A valine on a short helical stretch, flanked by polar side chains, sits at the heart of this site on 7,8-dihydroneopterin aldolase from Barnesiella. The binder is a helical miniprotein of 93 residues. All structures and outcomes here are computed, and none has been checked by experiment.

Target sequence: MRTSIHIGALRFYAHHGVLPQEQKVGNYFKVETTLYTDFSRALVTDELTDTLNYAEVCQIISDEMAIPSRLLEHVAGRIINSLRSHYPQITGGRLIVTKEKPPIPGDIRDVSVIVEW

Starting binder: GYKKKMRKLLDALNEALDEQDLDKEDVQEFLEEFEELAEDLIDDVDEEGKIEAIRDFMHDFLFVVYDFLYENGYDPEDVDFDDVLDLYEEVIQ

Co-folded model of the target and the binder:
Amino acid sequence: MRTSIHIGALRFYAHHGVLPQEQKVGNYFKVETTLYTDFSRALVTDELTDTLNYAEVCQIISDEMAIPSRLLEHVAGRIINSLRSHYPQITGGRLIVTKEKPPIPGDIRDVSVIVEW
Amino acid sequence: GYKKKMRKLLDALNEALDEQDLDKEDVQEFLEEFEELAEDLIDDVDEEGKIEAIRDFMHDFLFVVYDFLYENGYDPEDVDFDDVLDLYEEVIQ
């Protein structure tokens, strides 16, 4: 049996970007993640201590999104490093960081970076 | 309607930028006109769909102004953005 916790897209207003106007004005971003962790005991115990507290995960993501980075890759790296450092029980995952309405010609709806580990 | 007012102001700014006659004082005048319109729009919002359109307009307008200042070597801090940025923060909460 393999178990995971999926956190659907969390939306943030943040100031990530290489362009000065992005850094000053900001943009909307989304973070979506799947975290592999063994919560097979929680299937029977119904105890919070037998699973990963996804409220705490969301808080970590929120804290990292509040610190500007130039690159989406960099903020993704910070989130992954922080999650892995706080929760050794995370054995792998998938993280998607999306910038909505990037300042790119061609009316592009969004751009995402995707990291699997 | 409100979309027409927003489009008209953004078009006027873009037209002025294309003529390349703007200086920092001209930009300041556009920001003052923008602030008045934004205040009126925020006060008149009666549904969520309206606030989203106003937010998108304000974002686009601010991006165009900042982009112009940076591309022309102006320091954005020489232009008074404080009141406009305060209004923008109300709509992105």

The binder's third helix lies across that valine, Val25, while its fourth helix and tail reach the target's Tyr13, Lys24 and Tyr28. Every edit is to the binder, and each mutant is made from, and compared with, the best design so far.

What happens with tryptophan in place of Arg55, glutamine in place of His59 and histidine in place of Asp67? Arg55 rests on target Tyr28, near the similarly charged Arg11. His59 hydrogen-bonds to the target's Gly26 backbone, and Asp67 to its Gln21.

Result: Predicted binding is far weaker. No reliable placement emerges, perhaps because both hydrogen bonds are disturbed.

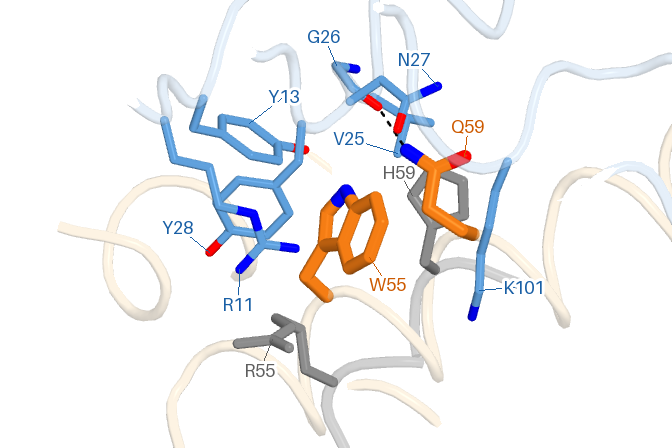
Tryptophan in place of Arg55 and glutamine in place of His59 near target Arg11, Gly26 and Tyr28, with old side chains gray, new ones orange and target residues blue. Dashes in these pictures mark polar contacts in a single prediction; the discussion ignores those that don't recur across predictions.

How does the binder fare with isoleucine in place of Leu62, aspartate in place of Tyr66 and serine in place of Tyr88? Leu62 touches target Val25, Tyr66 covers target Gln21, Lys24 and Val25, and Tyr88 packs against and hydrogen-bonds to target Tyr13.

Result: The modelled interface deteriorates sharply, leaving the binder's position uncertain. Losing two aromatic rings probably removes much of the packing surface.

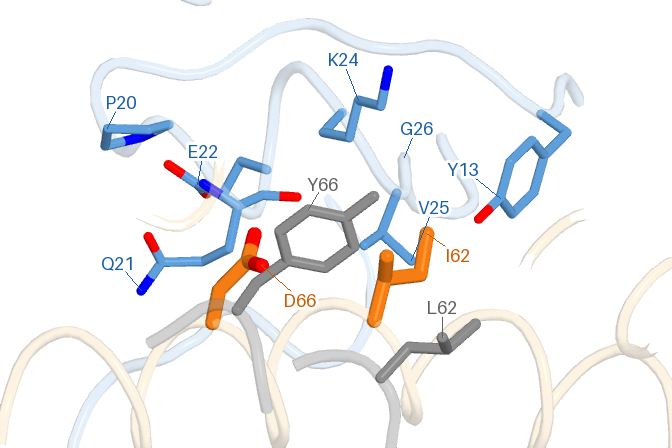
Aspartate in place of Tyr66 and isoleucine in place of Leu62, overlaid on the earlier pose near target Lys24 and Val25.

What about asparagine in place of Arg55, serine in place of Leu85 and valine in place of Ile92? The originals touch the target's Tyr28, Lys24 and Tyr13 respectively, and Ile92 also makes a backbone hydrogen bond to that Tyr28.

Result: This mutant is much less likely to bind, by the model. Its docking is unresolved; the shorter side chains may not reach their partners.

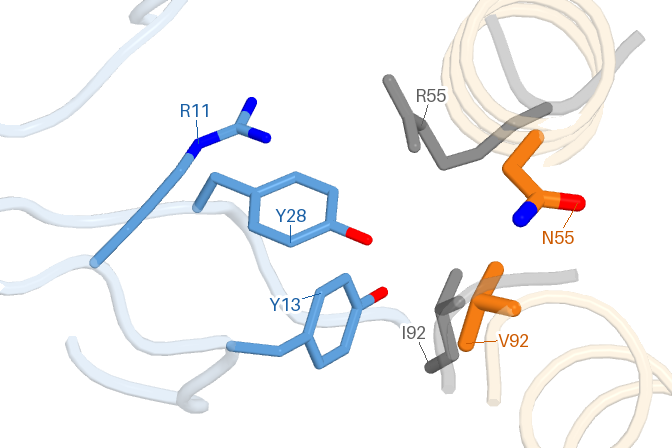
Valine in place of Ile92 and asparagine in place of Arg55, with target Arg11, Tyr13 and Tyr28.

What follows from leucine in place of Phe30, methionine in place of Phe63 and glutamate in place of Asp82? Only Phe63 has steady target contacts, with Gln21, Glu22, Val25 and Pro103.

Result: Predicted affinity increases, and all three edits are kept. Met63 touches the same residues, while binder Asp56 gains a backbone hydrogen bond to target Lys101 and binder Tyr70 meets target Gln21. Flexible methionine may fit better than a rigid ring, though its contribution is not isolated.

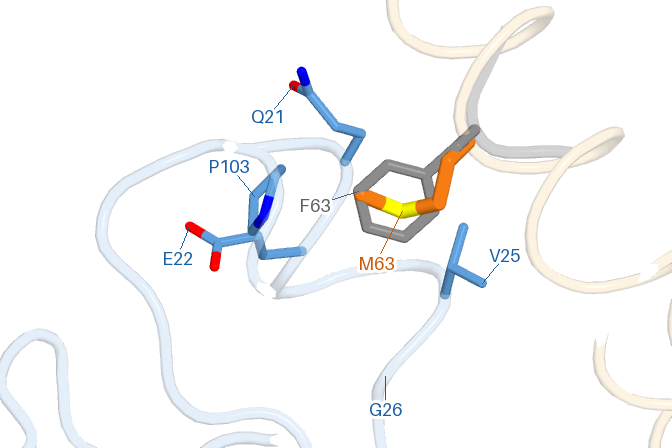
Methionine in place of Phe63 among target Gln21, Glu22, Val25 and Pro103.

What comes of tyrosine in place of Met63, aspartate in place of Tyr66 and valine in place of Tyr88? Met63 and Tyr66 both meet target Gln21 and Val25, and Tyr88 bonds to target Tyr13.

Result: The combination is predicted to be very harmful. No dependable complex forms, plausibly because the rings at 66 and 88 are again missing.

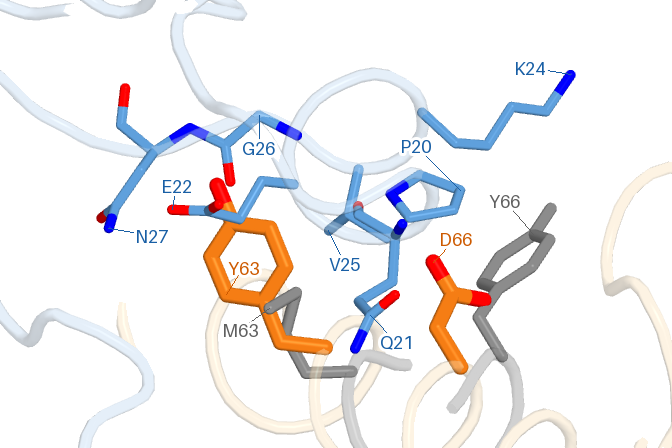
Tyrosine in place of Met63 and aspartate in place of Tyr66, overlaid on the earlier pose near target Gln21 and Val25.

What is the effect of glycine in place of Asp23 and glutamate in place of both Arg55 and Asp56? Asp23 has no steady target partner, Arg55 lies by target Arg11 and Tyr28, and Asp56 holds target Lys101 through a salt bridge and a backbone hydrogen bond.

Result: Predicted affinity decreases greatly. Glu55 touches and hydrogen-bonds to target Tyr28, but Glu56 only grazes Lys101. Losing that attachment may outweigh any relief of charge repulsion.

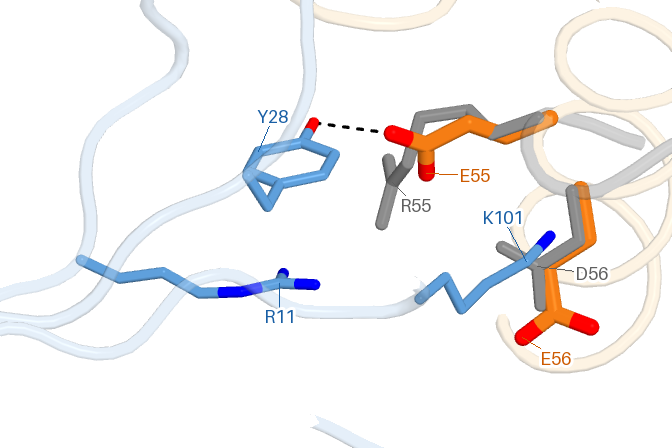
Glutamate in place of Arg55 and Asp56, with target Arg11, Tyr28 and Lys101.

How do glutamine in place of His59, methionine in place of Tyr88 and tryptophan in place of Gln93 perform? His59 bonds to target Gly26 and Tyr88 to target Tyr13, while Gln93 lies against the target's Phe12, Tyr13 and Tyr28.

Result: Predicted binding is much weaker, with no trustworthy arrangement. Methionine's lack of a ring and hydroxyl may contribute.

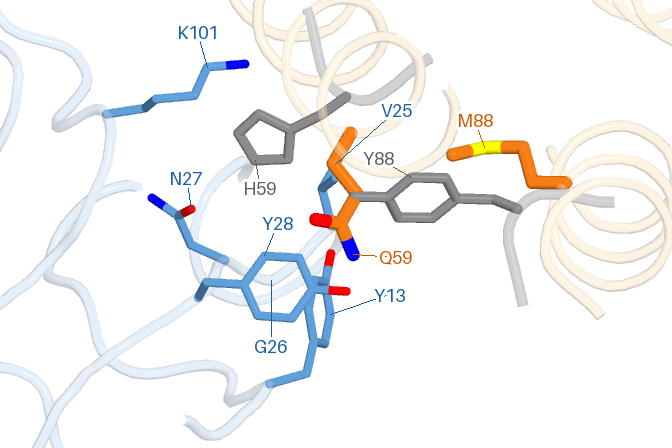
Glutamine in place of His59 and methionine in place of Tyr88, overlaid on the earlier pose near target Tyr13 and Gly26.

What if the binder has leucine in place of both Asp60 and Tyr70, and lysine in place of Ile92? Asp60 forms a salt bridge with target Lys101, Tyr70 covers target Pro20 and Gln21, and Ile92 touches target Tyr13.

Result: The modelled interface deteriorates severely. The binder cannot be placed reliably, possibly because a charge pair goes along with packing at both ends of the site.

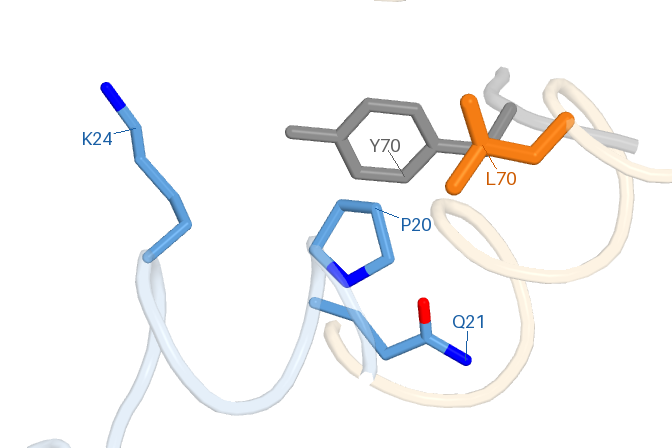
Leucine in place of Tyr70, with target Pro20, Gln21 and Lys24.

What do glutamate in place of His59, asparagine in place of Met63 and leucine in place of Gln93 do? The originals meet the target at Gly26, around Val25 and around Tyr13 respectively.

Result: By the model, binding becomes far less likely, and no clear pose emerges. Short, polar asparagine may be a poor partner for the target's valine.

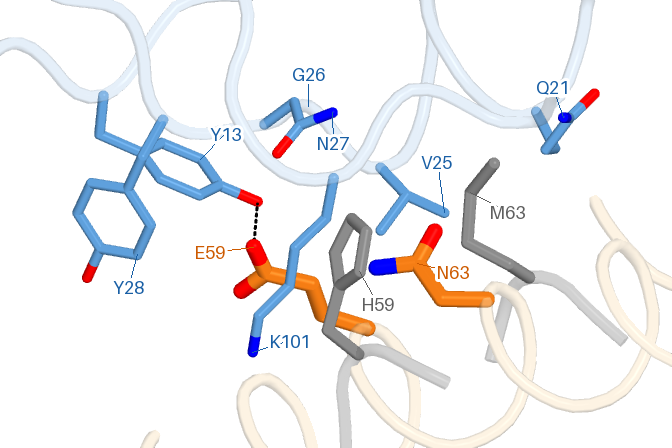
Glutamate in place of His59 and asparagine in place of Met63, near target Val25 and Gly26.

What happens with isoleucine in place of Leu37, proline in place of Glu47 and serine in place of Ile54? None of the originals steadily touches the target.

Result: Predicted affinity decreases steeply, and the docking is uncertain. Contacts do not explain this; the binder's own fold may be disturbed.

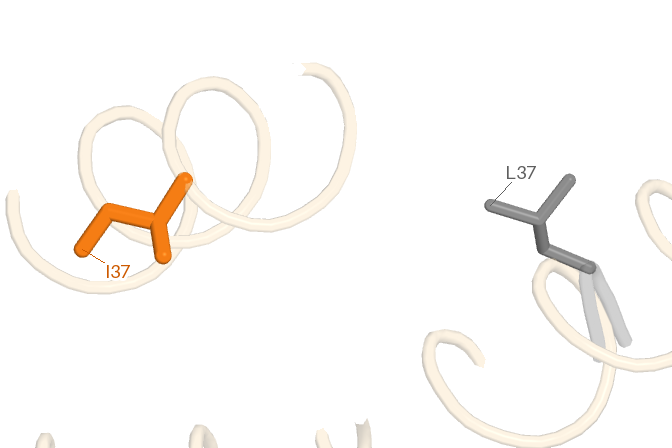
Isoleucine in place of Leu37, overlaid on the earlier pose.

And alanine in place of Lys50 alone? This lysine sits on the third helix without a lasting target contact.

Result: The edit is predicted to be harmless but brings no clear gain, so it is not kept. Alanine likewise makes no steady contact.

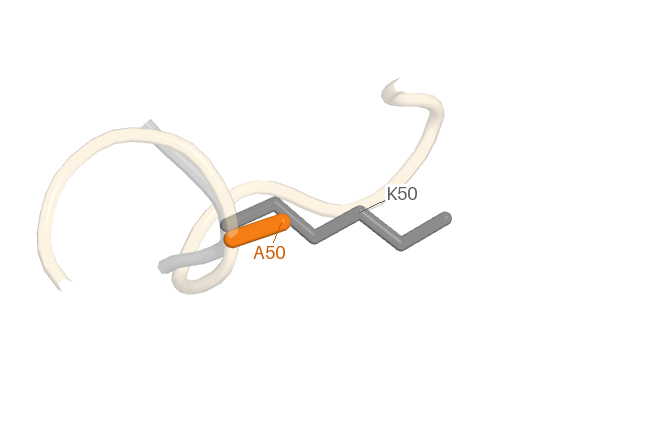
Alanine in place of Lys50, with no target residue close enough to draw.

How about phenylalanine in place of Arg55, glutamine in place of Tyr66 and isoleucine in place of Gln93? Arg55 and Gln93 both touch target Tyr28, and Tyr66 spans target Gln21, Lys24 and Val25.

Result: Predicted binding weakens drastically, without a credible placement. Removing the Tyr66 ring is one possible cause.

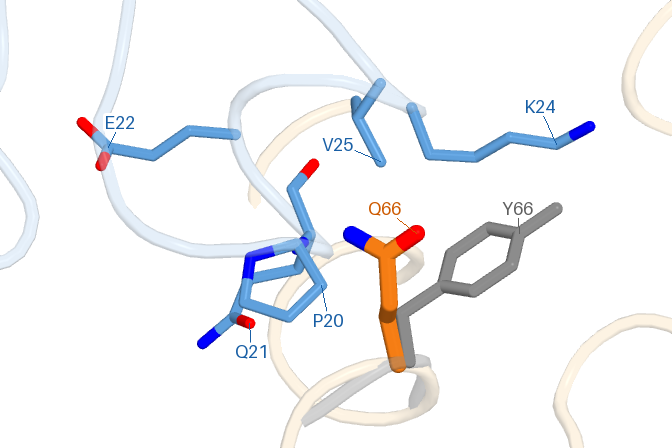
Glutamine in place of Tyr66, overlaid on the earlier pose near target Gln21, Lys24 and Val25.

What comes of aspartate in place of Glu39, alanine in place of Lys50 and glutamine in place of Asp67? Only Asp67 steadily meets the target, touching and hydrogen-bonding to Gln21.

Result: The modelled interface improves, and all three edits carry forward. Gln67 touches target Gln21 without the hydrogen bond here, so contacts do not explain the gain. Since Ala50 alone is neutral, the other edits or the combination probably matter.

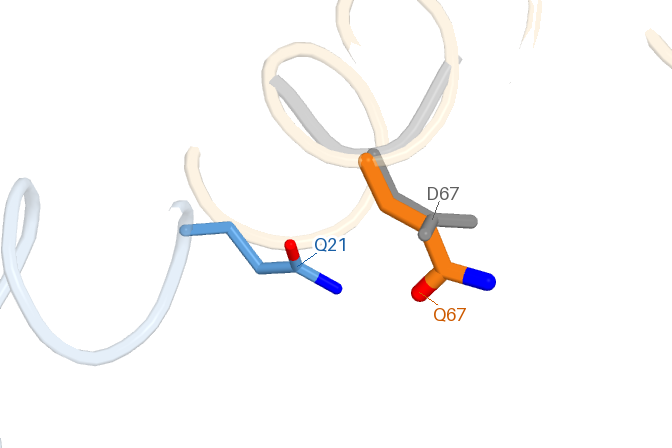
Glutamine in place of Asp67 beside target Gln21.

What follows from isoleucine in place of His59, glutamate in place of Asp60 and leucine in place of Tyr66? The originals engage the target's Gly26 backbone, its Lys101 and its helix around Lys24 respectively.

Result: This set is predicted to be highly harmful. The binder sits differently, with Ile59 on target Gly26, Asn27 and Tyr28, Leu66 on target Leu19 and Pro103, and Glu60 unpartnered. The lost polar bonds may help set the original orientation.

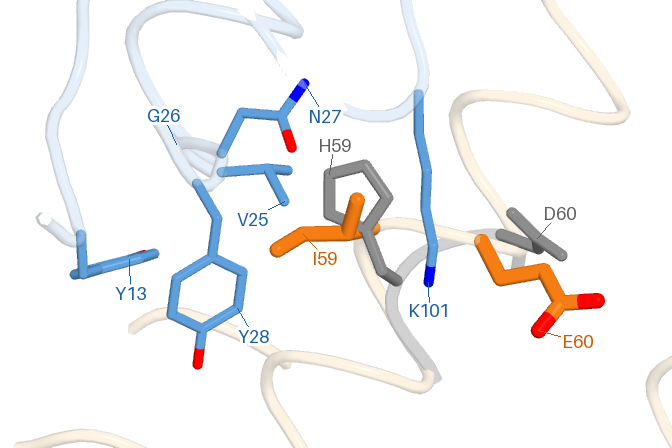
Isoleucine in place of His59 and glutamate in place of Asp60, with target Gly26, Asn27 and Lys101.

How does the binder fare with lysine in place of His59, tyrosine in place of Asp60 and isoleucine in place of Leu62? Their present target partners are Gly26, Lys101 and Val25 respectively.

Result: Predicted affinity decreases sharply. Lys59 bonds to target Asn27 instead, Tyr60 has no steady partner, and Ile62 only brushes Val25. Binder Tyr88 reaches that valine, but Asp56 loses its backbone bond to target Lys101 and Met63 leaves target Glu22. The losses probably add up.

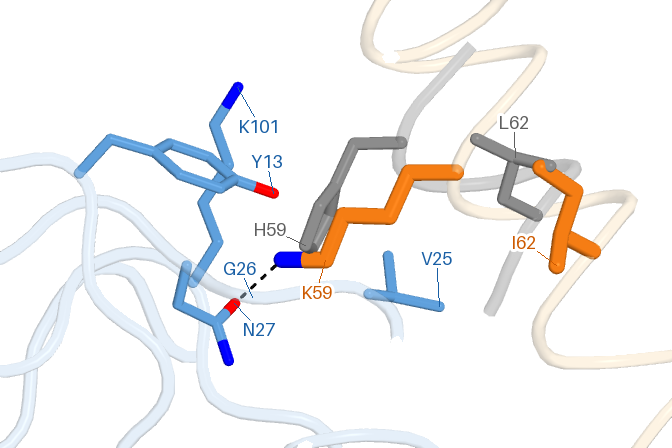
Lysine in place of His59 and isoleucine in place of Leu62, near target Val25, Gly26 and Asn27.

What does alanine in place of Val84 do? This fourth-helix valine has no steady target contact.

Result: Predicted binding is stronger, and the edit is kept. Ala84 makes no steady contact either, but binder His59 gains a hydrogen bond to target Asn27, Phe81 meets target Lys24, and Tyr66 trades target Val25 for Pro20, while Tyr70 leaves target Gln21. The smaller side chain may let the helices settle differently.

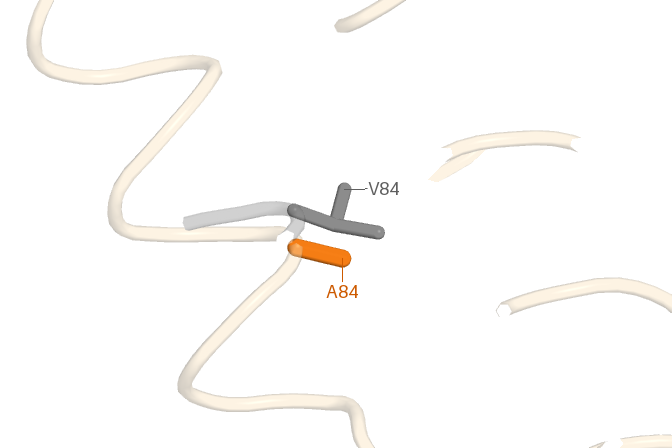
Alanine in place of Val84, with no target residue close enough to draw.

What about leucine in place of His59? The histidine now hydrogen-bonds to the target's Gly26 backbone and Asn27.

Result: The modelled interface deteriorates. Leu59 only skims the target, and binder Asp56 exchanges its bonds to target Lys101 for simple packing. Leucine's side chain cannot hydrogen-bond, which likely explains the decline.

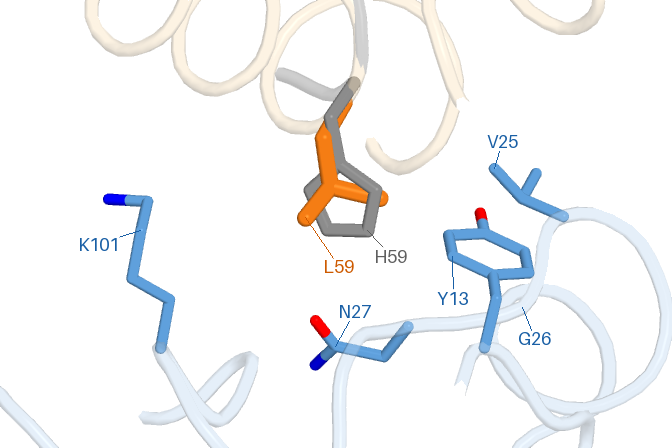
Leucine in place of His59, near target Gly26, Asn27 and Lys101.

The best design overall is the mutant that introduces Ala84, which also carries Leu30, Asp39, Ala50, Met63, Gln67 and Glu82. Its predicted binding is far stronger than the starting binder's, and its interface is modelled with confidence.

Final binder: GYKKKMRKLLDALNEALDEQDLDKEDVQELLEEFEELADDLIDDVDEEGAIEAIRDFMHDFLMVVYQFLYENGYDPEDVDFEDALDLYEEVIQ

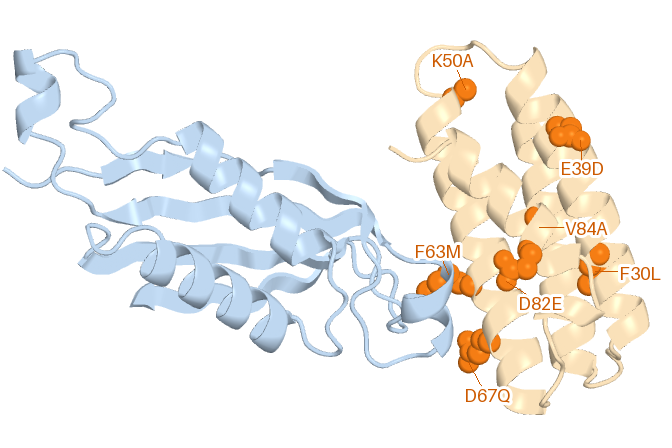
The final complex, with the target pale blue, the binder pale orange and side chains that differ from the start as orange spheres.

The predictions favor a nonpolar centre, with binder Leu62 and Met63 against target Val25. Around it they favor broad packing surfaces: Tyr66 and Tyr70 by target Pro20, Phe81 on target Lys24, and Tyr88 and Ile92 on target Tyr13. Polar side chains complete the modelled fit. His59, the contact best supported by a single edit, bonds to target Gly26 and Asn27, and in the final model Gln67 bonds to target Gln21. Acidic residues answer the target's positive charges, with Asp56 and Asp60 at its Lys101, Glu52 at its Arg11 and Glu82 at its Lys24. Away from direct contact, alanine is preferred to valine at binder position 84.

The predictions argue against replacing His59, removing the interface tyrosines, or altering Asp56 and Asp60, even to glutamate. Apart from leucine at 59, these cautions rest on combined edits, so each position's share remains uncertain.